# Side-chain replacements in a minibinder against a Gordonia rhodanese domain-containing protein

The target is a rhodanese domain-containing protein from Gordonia.

Target sequence: MTLAFSAPVTTSYTAVPLSLQVGQYRSALADGAVAVDLRDARTRIAEGPLMGAIALDVAEALDLLAPDSSNRLRGATVDARWVLISDDGYDAEMLAWHLQARGVQGARFVVGGHAALRSAHINGTVGDDLLDMFDAH

Starting binder sequence: SLKKIKKKLLKAAKKLIKYFKKNKDKSSIKVIKKIKKEVKSLDIDNKEFYIEFISEVQVLVKNLDDGAKALFNEFLEEVKNS

Here is the predicted structure of the unmutated complex.
């Protein structure tokens, strides 16, 4: 791929993107990233769940995901790869920025948030074994 | 039934909380307690939400120690047999 110096010089020097397009969502999770749904419970009930994501309150998410936090999840190291989802992308973008500022280069936000995922008909990713468990009856 | 699954999921959450307390894993306790609260408060018969709750626990325990995984696998076996 050939990149023009005026545009890709800026993009090439930004080796760690902050954003993730909805079309990249499934492959990111297949590669081992962990989806984090920042929508509150009422919104998830009203708009549908994002299956396969950990739901964290936006107010607590930095405390749980920041590597320097005394309250962090055990997997919340500087090497963690997070895919952050908020309603329209704004809160997730801010969280991704804060996490990257703390060295978490794998923290990215979904552009357009859950609204964009829903418009693309992405309800989440779960294993067939889990789906089959509920269809057994 | 979804009511049976709800009951078993709440029981599994209580066992996981006890396990994480023994291991002093405060952050995992916080996440499991949030899930437990949401399961208790939801008056839903939509299996998608139970799938989501179970998948959240799967994601949480996936990269943790074998004890947490074993407790969750016990729950999955109970649901399979119901």
């Amino acid at each position: 791929m050939t990149l023009a110096f005026s545009a890709p010089v800026t993009t090439s020097y930004t080796a760690v993107p902050l954003s993730l397009q909805v079309g990249q969502y499934r492959s990111a999770l297949a590669d081992g990233a962990v989806a984090v749904d920042l929508r509150d419970a009422r919104t998830r009930i009203a708009e549908g769940p994002l299956m396969g994501a950990i739901a964290l309150d936006v107010a607590e998410a930095l405390d749980l995901l920041a590597p320097d936090s005394s309250n962090r999840l055990r997997g919340a190291t500087v090497d963690a790869r997070w895919v952050l989802i908020s309603d329209d992308g704004y809160d997730a973008e801010m969280l991704a920025w804060h996490l990257q500022a703390r060295g978490v280069q794998g923290a990215r936000f979904v552009v357009g948030g859950h609204a964009a995922l829903r418009s693309a008909h992405i309800n989440g990713t779960v294993g067939d074994d889990l789906l089959d468990m509920f269809d057994a009856h | 039934s979804l009511k049976k699954i709800k009951k078993k999921l709440l029981k599994a959450a209580k066992k996981l909380i006890k396990y994480f307390k023994k291991n002093k894993d405060k952050s995992s306790i916080k996440v499991i307690k949030k899930i437990k609260k949401e399961v208790k408060s939801l008056d839903i018969d939509n299996k998608e939400f139970y799938i989501e709750f179970i998948s959240e626990v799967q994601v949480l325990v996936k990269n943790l120690d074998d004890g947490a995984k074993a407790l969750f696998n016990e729950f999955l076996e109970e649901v399979k047999n119901s």

All structures and binding effects described here are predicted by computation, and none is measured in a laboratory.

## The surface around target R44 and R74

Trial 1 makes the binder replacements K47P and D65Y, and the model finds the variant much less likely to bind than the starting design. K47 rests on target F134 and forms a salt bridge with target D135, while D65 pairs with target R74. The variant has no reliable placement on the target. Both charges are gone, and proline may also disturb helix 3.

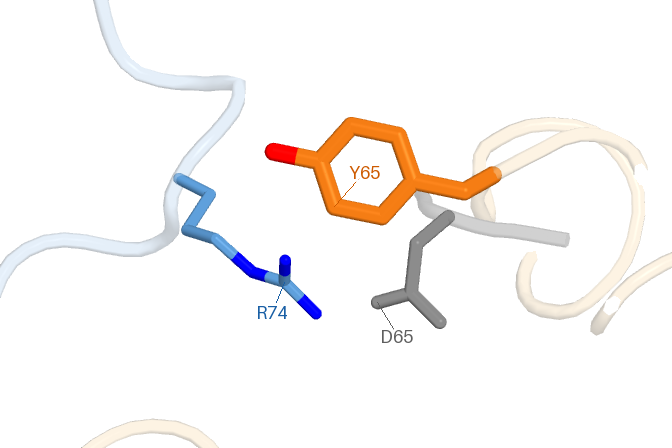
D65Y is overlaid on the earlier design's pose near target R74, with the old side chain gray, the new one orange and target residues blue. Dashes in these pictures mark polar contacts in a single prediction; only those that persist from model to model count as bonds in the text.

Trial 2, K34E with F49M, is also much less likely to bind, by the model. K34, on helix 2, hydrogen-bonds to the backbone of target A55 and lies against target D57, although it is near the like-charged target R44. F49, on helix 3, contacts target R44, I45 and P49. The variant's position is uncertain, but glutamate could be repelled by D57, and methionine lacks the ring's flat surface.

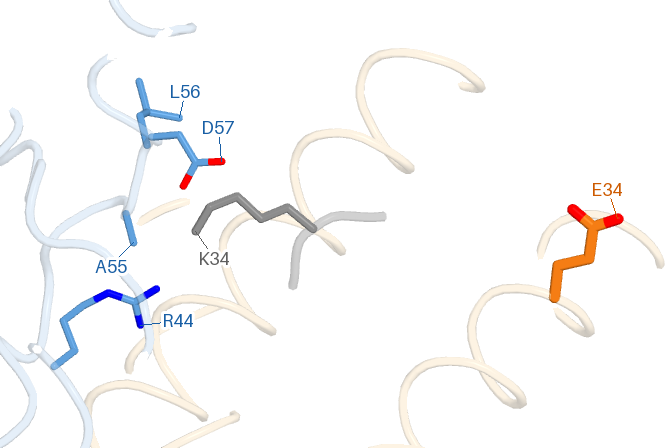
K34E is overlaid on the earlier design's pose beside target R44, A55 and D57.

Trial 3 combines K34G with L42E, and predicted binding becomes far less likely. Glycine keeps none of the lysine's contacts and may loosen helix 2. Binder loop position 42 has no stable target contact before or after, so position 34 is the more evident suspect, though it is not tested alone.

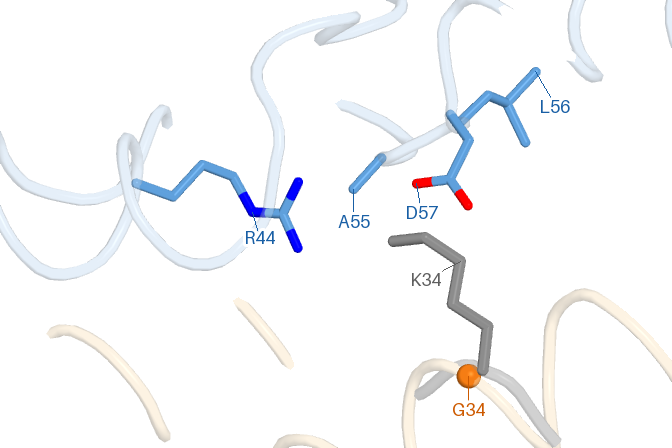
K34G is shown with target R44, A55 and D57.

In trial 4, K34I and F49Y sharply reduce the modelled likelihood of binding. I34 only grazes target D57. Y49 still contacts target I45 and P49 and hydrogen-bonds to the I45 backbone, but leaves R44. Elsewhere, binder E48 gains target M51, while binder K30 loses target L64 and binder E56 loses target A55. The gains apparently fail to offset the losses along helices 2 and 3.

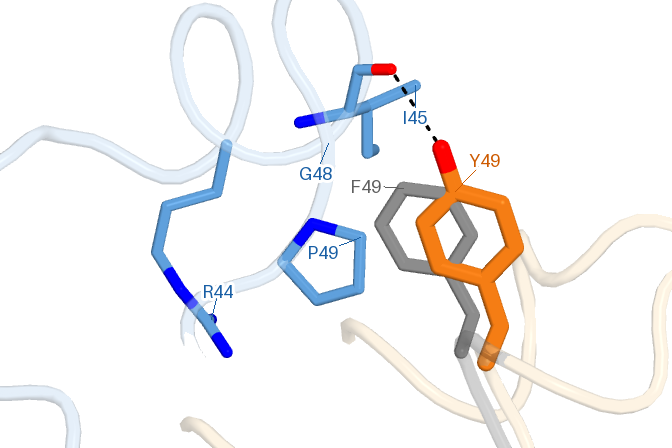
F49Y is shown with target R44, I45 and P49.

Trial 5 introduces D25H and F49E, which the model rates much less likely to bind. Binder loop residue D25 forms a salt bridge with target R74, which a mostly neutral histidine is unlikely to preserve. E49 would bring charge to a largely nonpolar patch. With no dependable pose, both explanations remain inferences.

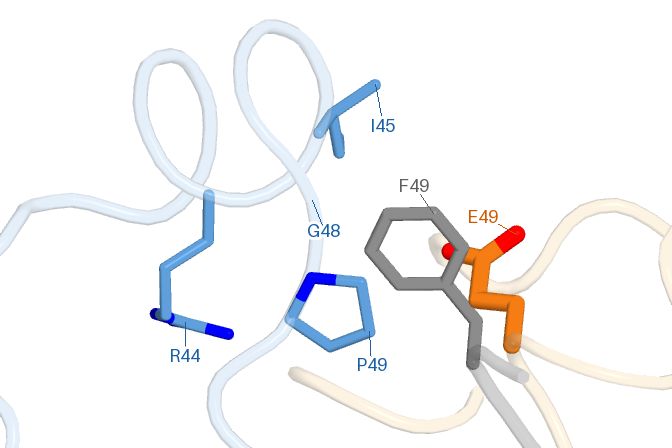
F49E is overlaid on the earlier design's pose near target R44, I45 and P49.

With F49K and D65E, trial 6 is far less likely to bind in the model. E65 keeps the salt bridge to target R74, whereas K49 gives up the ring's packing and places a positive charge near target R44. That contrast points toward position 49 as the main cost.

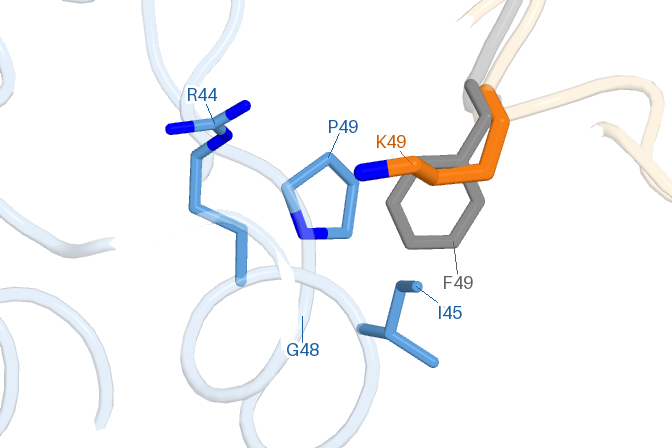
F49K is shown with target R44, I45 and P49.

## The nonpolar surfaces around target I54 and F134

Trial 7 pairs V31Y with I51W and is less likely to bind, by the model. On helix 2, Y31 turns the valine's glancing contacts into packing against target I54 and L56 and a hydrogen bond to the target A55 backbone. On helix 3, I51 lies among target M51, V126, L130 and F134; W51 keeps only F134 and reaches M133 and H137 instead. Binder L2 and I5 lose target F134, and binder K30 loses target L64. The larger rings may displace their neighbours.

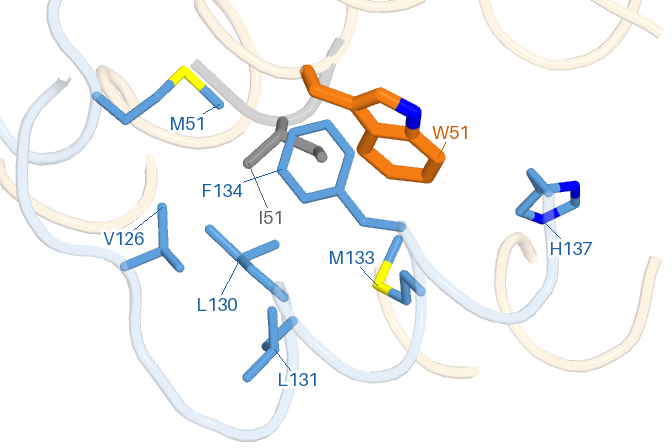
I51W is shown with target M51, V126, L130, M133, F134 and H137.

For trial 8, V59A with L60K, the predicted chance of binding falls steeply. Both positions are on helix 3: V59 rests against target I54, and L60 brushes target I54 and L73. The model cannot place the variant with confidence. Shrinking one side chain and charging the other probably weakens this nonpolar contact.

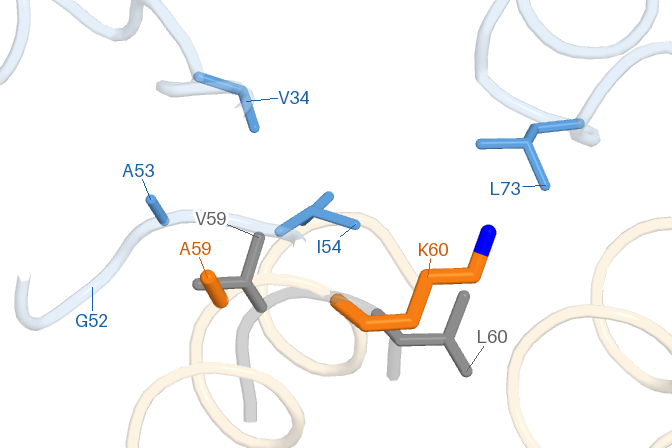
V59A and L60K are shown with target A53, I54 and L73.

Trial 9 makes E56I and S82N, leaving the binder much less likely to bind according to the model. E56, on helix 3, contacts target I54 and A55 and hydrogen-bonds to the A55 backbone. Isoleucine retains only I54, and binder E52 now lies near the like-charged target D37. The terminal position 82 only skims target H137 in either form, so the lost hydrogen bond is a plausible cause.

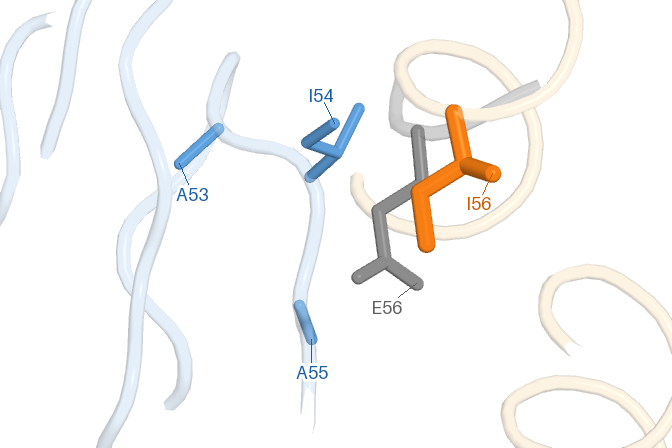
E56I is shown with target A53, I54 and A55.

In trial 10, F49L and V79T make predicted binding far less likely. Leucine offers less surface to target R44, I45 and P49 than phenylalanine, and threonine adds a hydroxyl where V79, on helix 4, meets target M133. No trustworthy pose emerges, and either change could be responsible.

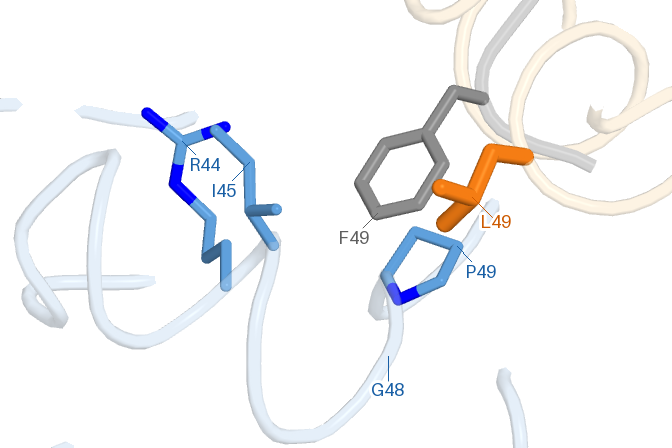
F49L is overlaid on the earlier design's pose near target R44, I45 and P49.

Trial 11 combines F20Y and L76F; the model again finds binding much less likely. F20, on helix 1, has only marginal contact with target R74, while L76, on helix 4, rests on target M133. The variant has no reliable pose, and the original contacts do not explain so large a decline.

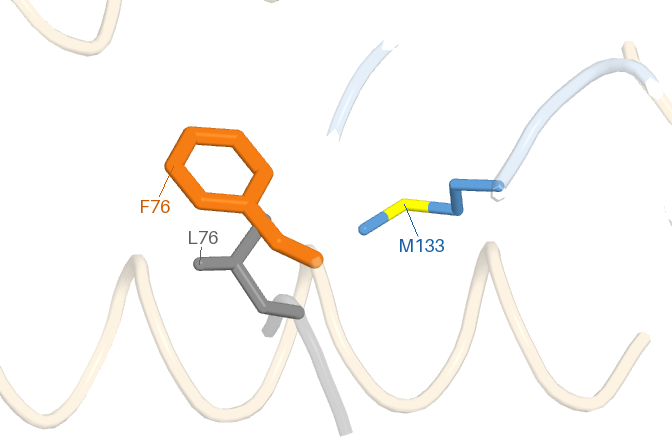
L76F is overlaid on the earlier design's pose beside target M133.

## The target surface from G52 to R74

Trial 12, K34E with D65Q, is far less likely to bind in the model. Its placement is uncertain, but glutamine cannot form the salt bridge to target R74, and glutamate cannot donate the lysine's hydrogen bond to target A55. K34E has now fared poorly with two different partners, which suggests a cost of its own without isolating one.

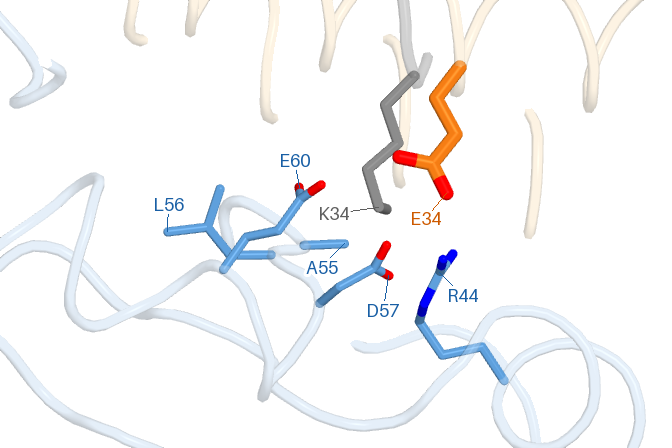
K34E is overlaid on the earlier design's pose near target R44, A55, D57 and E60.

Trial 13 introduces S27D and K34R, and the modelled likelihood of binding drops greatly. S27, early in helix 2, hydrogen-bonds to the backbone of target R72 and contacts target L73. Aspartate may be too large or too charged to sit so close to this loop. Arginine keeps the charge at position 34 but changes its shape. Without a dependable pose, the effects cannot be separated.

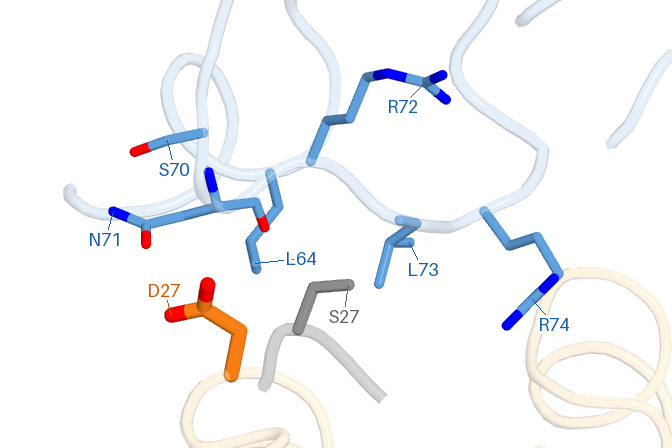
S27D is shown with target N71, R72 and L73.

With V31I and Q58F, trial 14 is less likely to bind, by the model. I31 packs against target L56 and L73, which valine only brushes. On helix 3, F58 loses the glutamine's faint contact with target L130. As with Y31, binder L2 loses target F134 and binder K30 loses target L64, so extra bulk at position 31 may shift the binder.

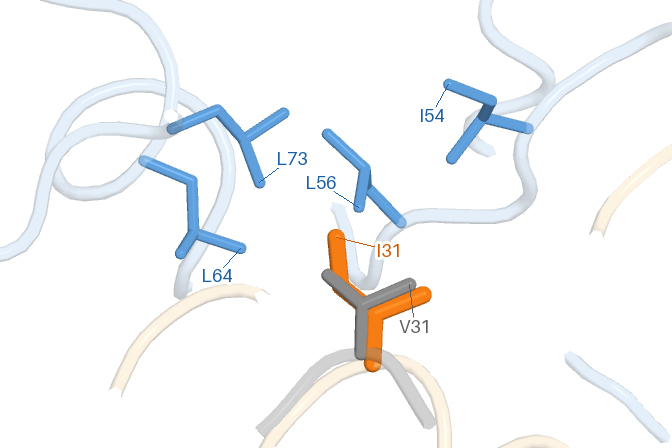
V31I is shown with target I54, L56, L64 and L73.

Trial 15 makes S27G and K30I, and the model finds the variant more likely to bind than the starting design. G27 gives up the serine's hydrogen bond and only lightly touches target L64 and N71 through L73. I30 keeps the lysine's contact with target L64 and adds N71. A minimal residue beside a nonpolar one may let helix 2 settle against the loop, though neither is tested alone. Both replacements carry forward into the running best.

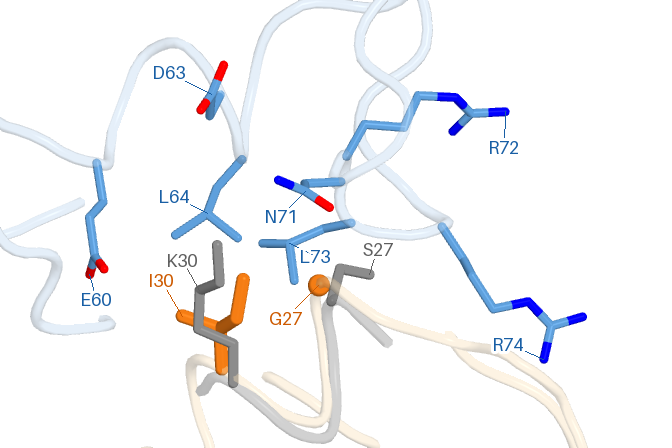
S27G and K30I are shown with target L64, N71, R72 and L73.

Trial 16 adds F53Y and V59I, giving a design predicted to be more likely to bind than the running best. On helix 3, Y53 just reaches target R44, where phenylalanine has no stable target contact. I59 extends the valine's contact with target I54 to G52 and A53. Binder V31 now packs against target L64 and L73, and binder K34 against target A55. Binder I51 loses target L130, and binder V79 and S82 lose backbone hydrogen bonds to target H137. Fuller packing at position 59 would fit both this result and the decline with alanine, but Y53 may contribute. Both replacements are kept.

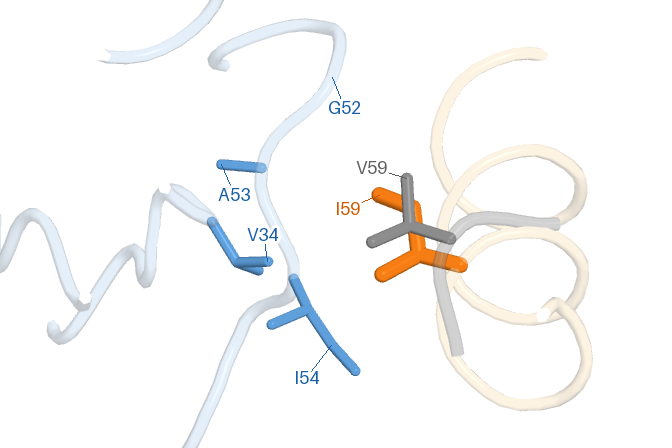
V59I is shown with target G52, A53 and I54.

## The resulting interface

The best design overall is that of trial 16, carrying S27G, K30I, F53Y and V59I. By the model, it is much more likely to bind than the starting design, and its interface is predicted with confidence.

Final binder sequence: SLKKIKKKLLKAAKKLIKYFKKNKDKGSIIVIKKIKKEVKSLDIDNKEFYIEYISEVQILVKNLDDGAKALFNEFLEEVKNS

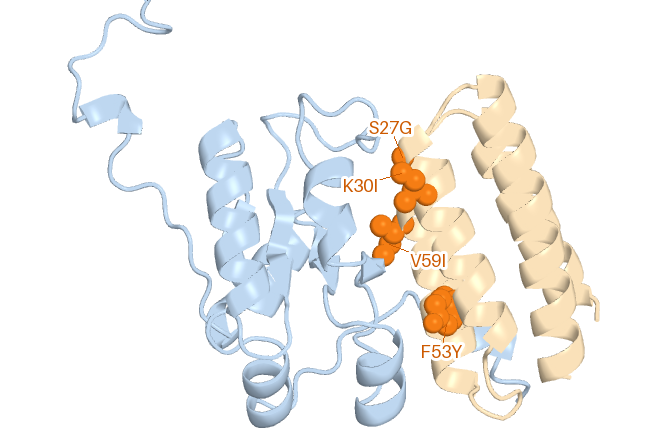
The final complex shows the target in pale blue, the binder in pale orange and side chains that differ from the start as orange spheres.

The predictions favor nonpolar coverage of three target regions. Binder F49 covers target R44, I45 and P49, and every variant that replaces it fares much worse, although always alongside another change. Binder I30, V31 and I59 cover the surface formed by target G52 to I54, L64 and L73. Binder L2, I5, Y50, I51 and I54 surround target F134, with binder L76 and V79 on target M133.

The favored polar anchors are binder K34 and E56, both hydrogen-bonded to the target A55 backbone, and the salt bridges from binder D25 to target R74 and binder E38 to target R44. At binder position 27, glycine suits the target loop and, in the final design, forms a backbone hydrogen bond with target N71.

Because every trial changes two positions, the cautions apply to combinations. The predictions disfavor designs that replace binder K34, F49 or E56, add bulk at 31 or 51, shrink 59, or place charge at 27 or 60. They favor modest increases in nonpolar packing that leave the polar anchors in place.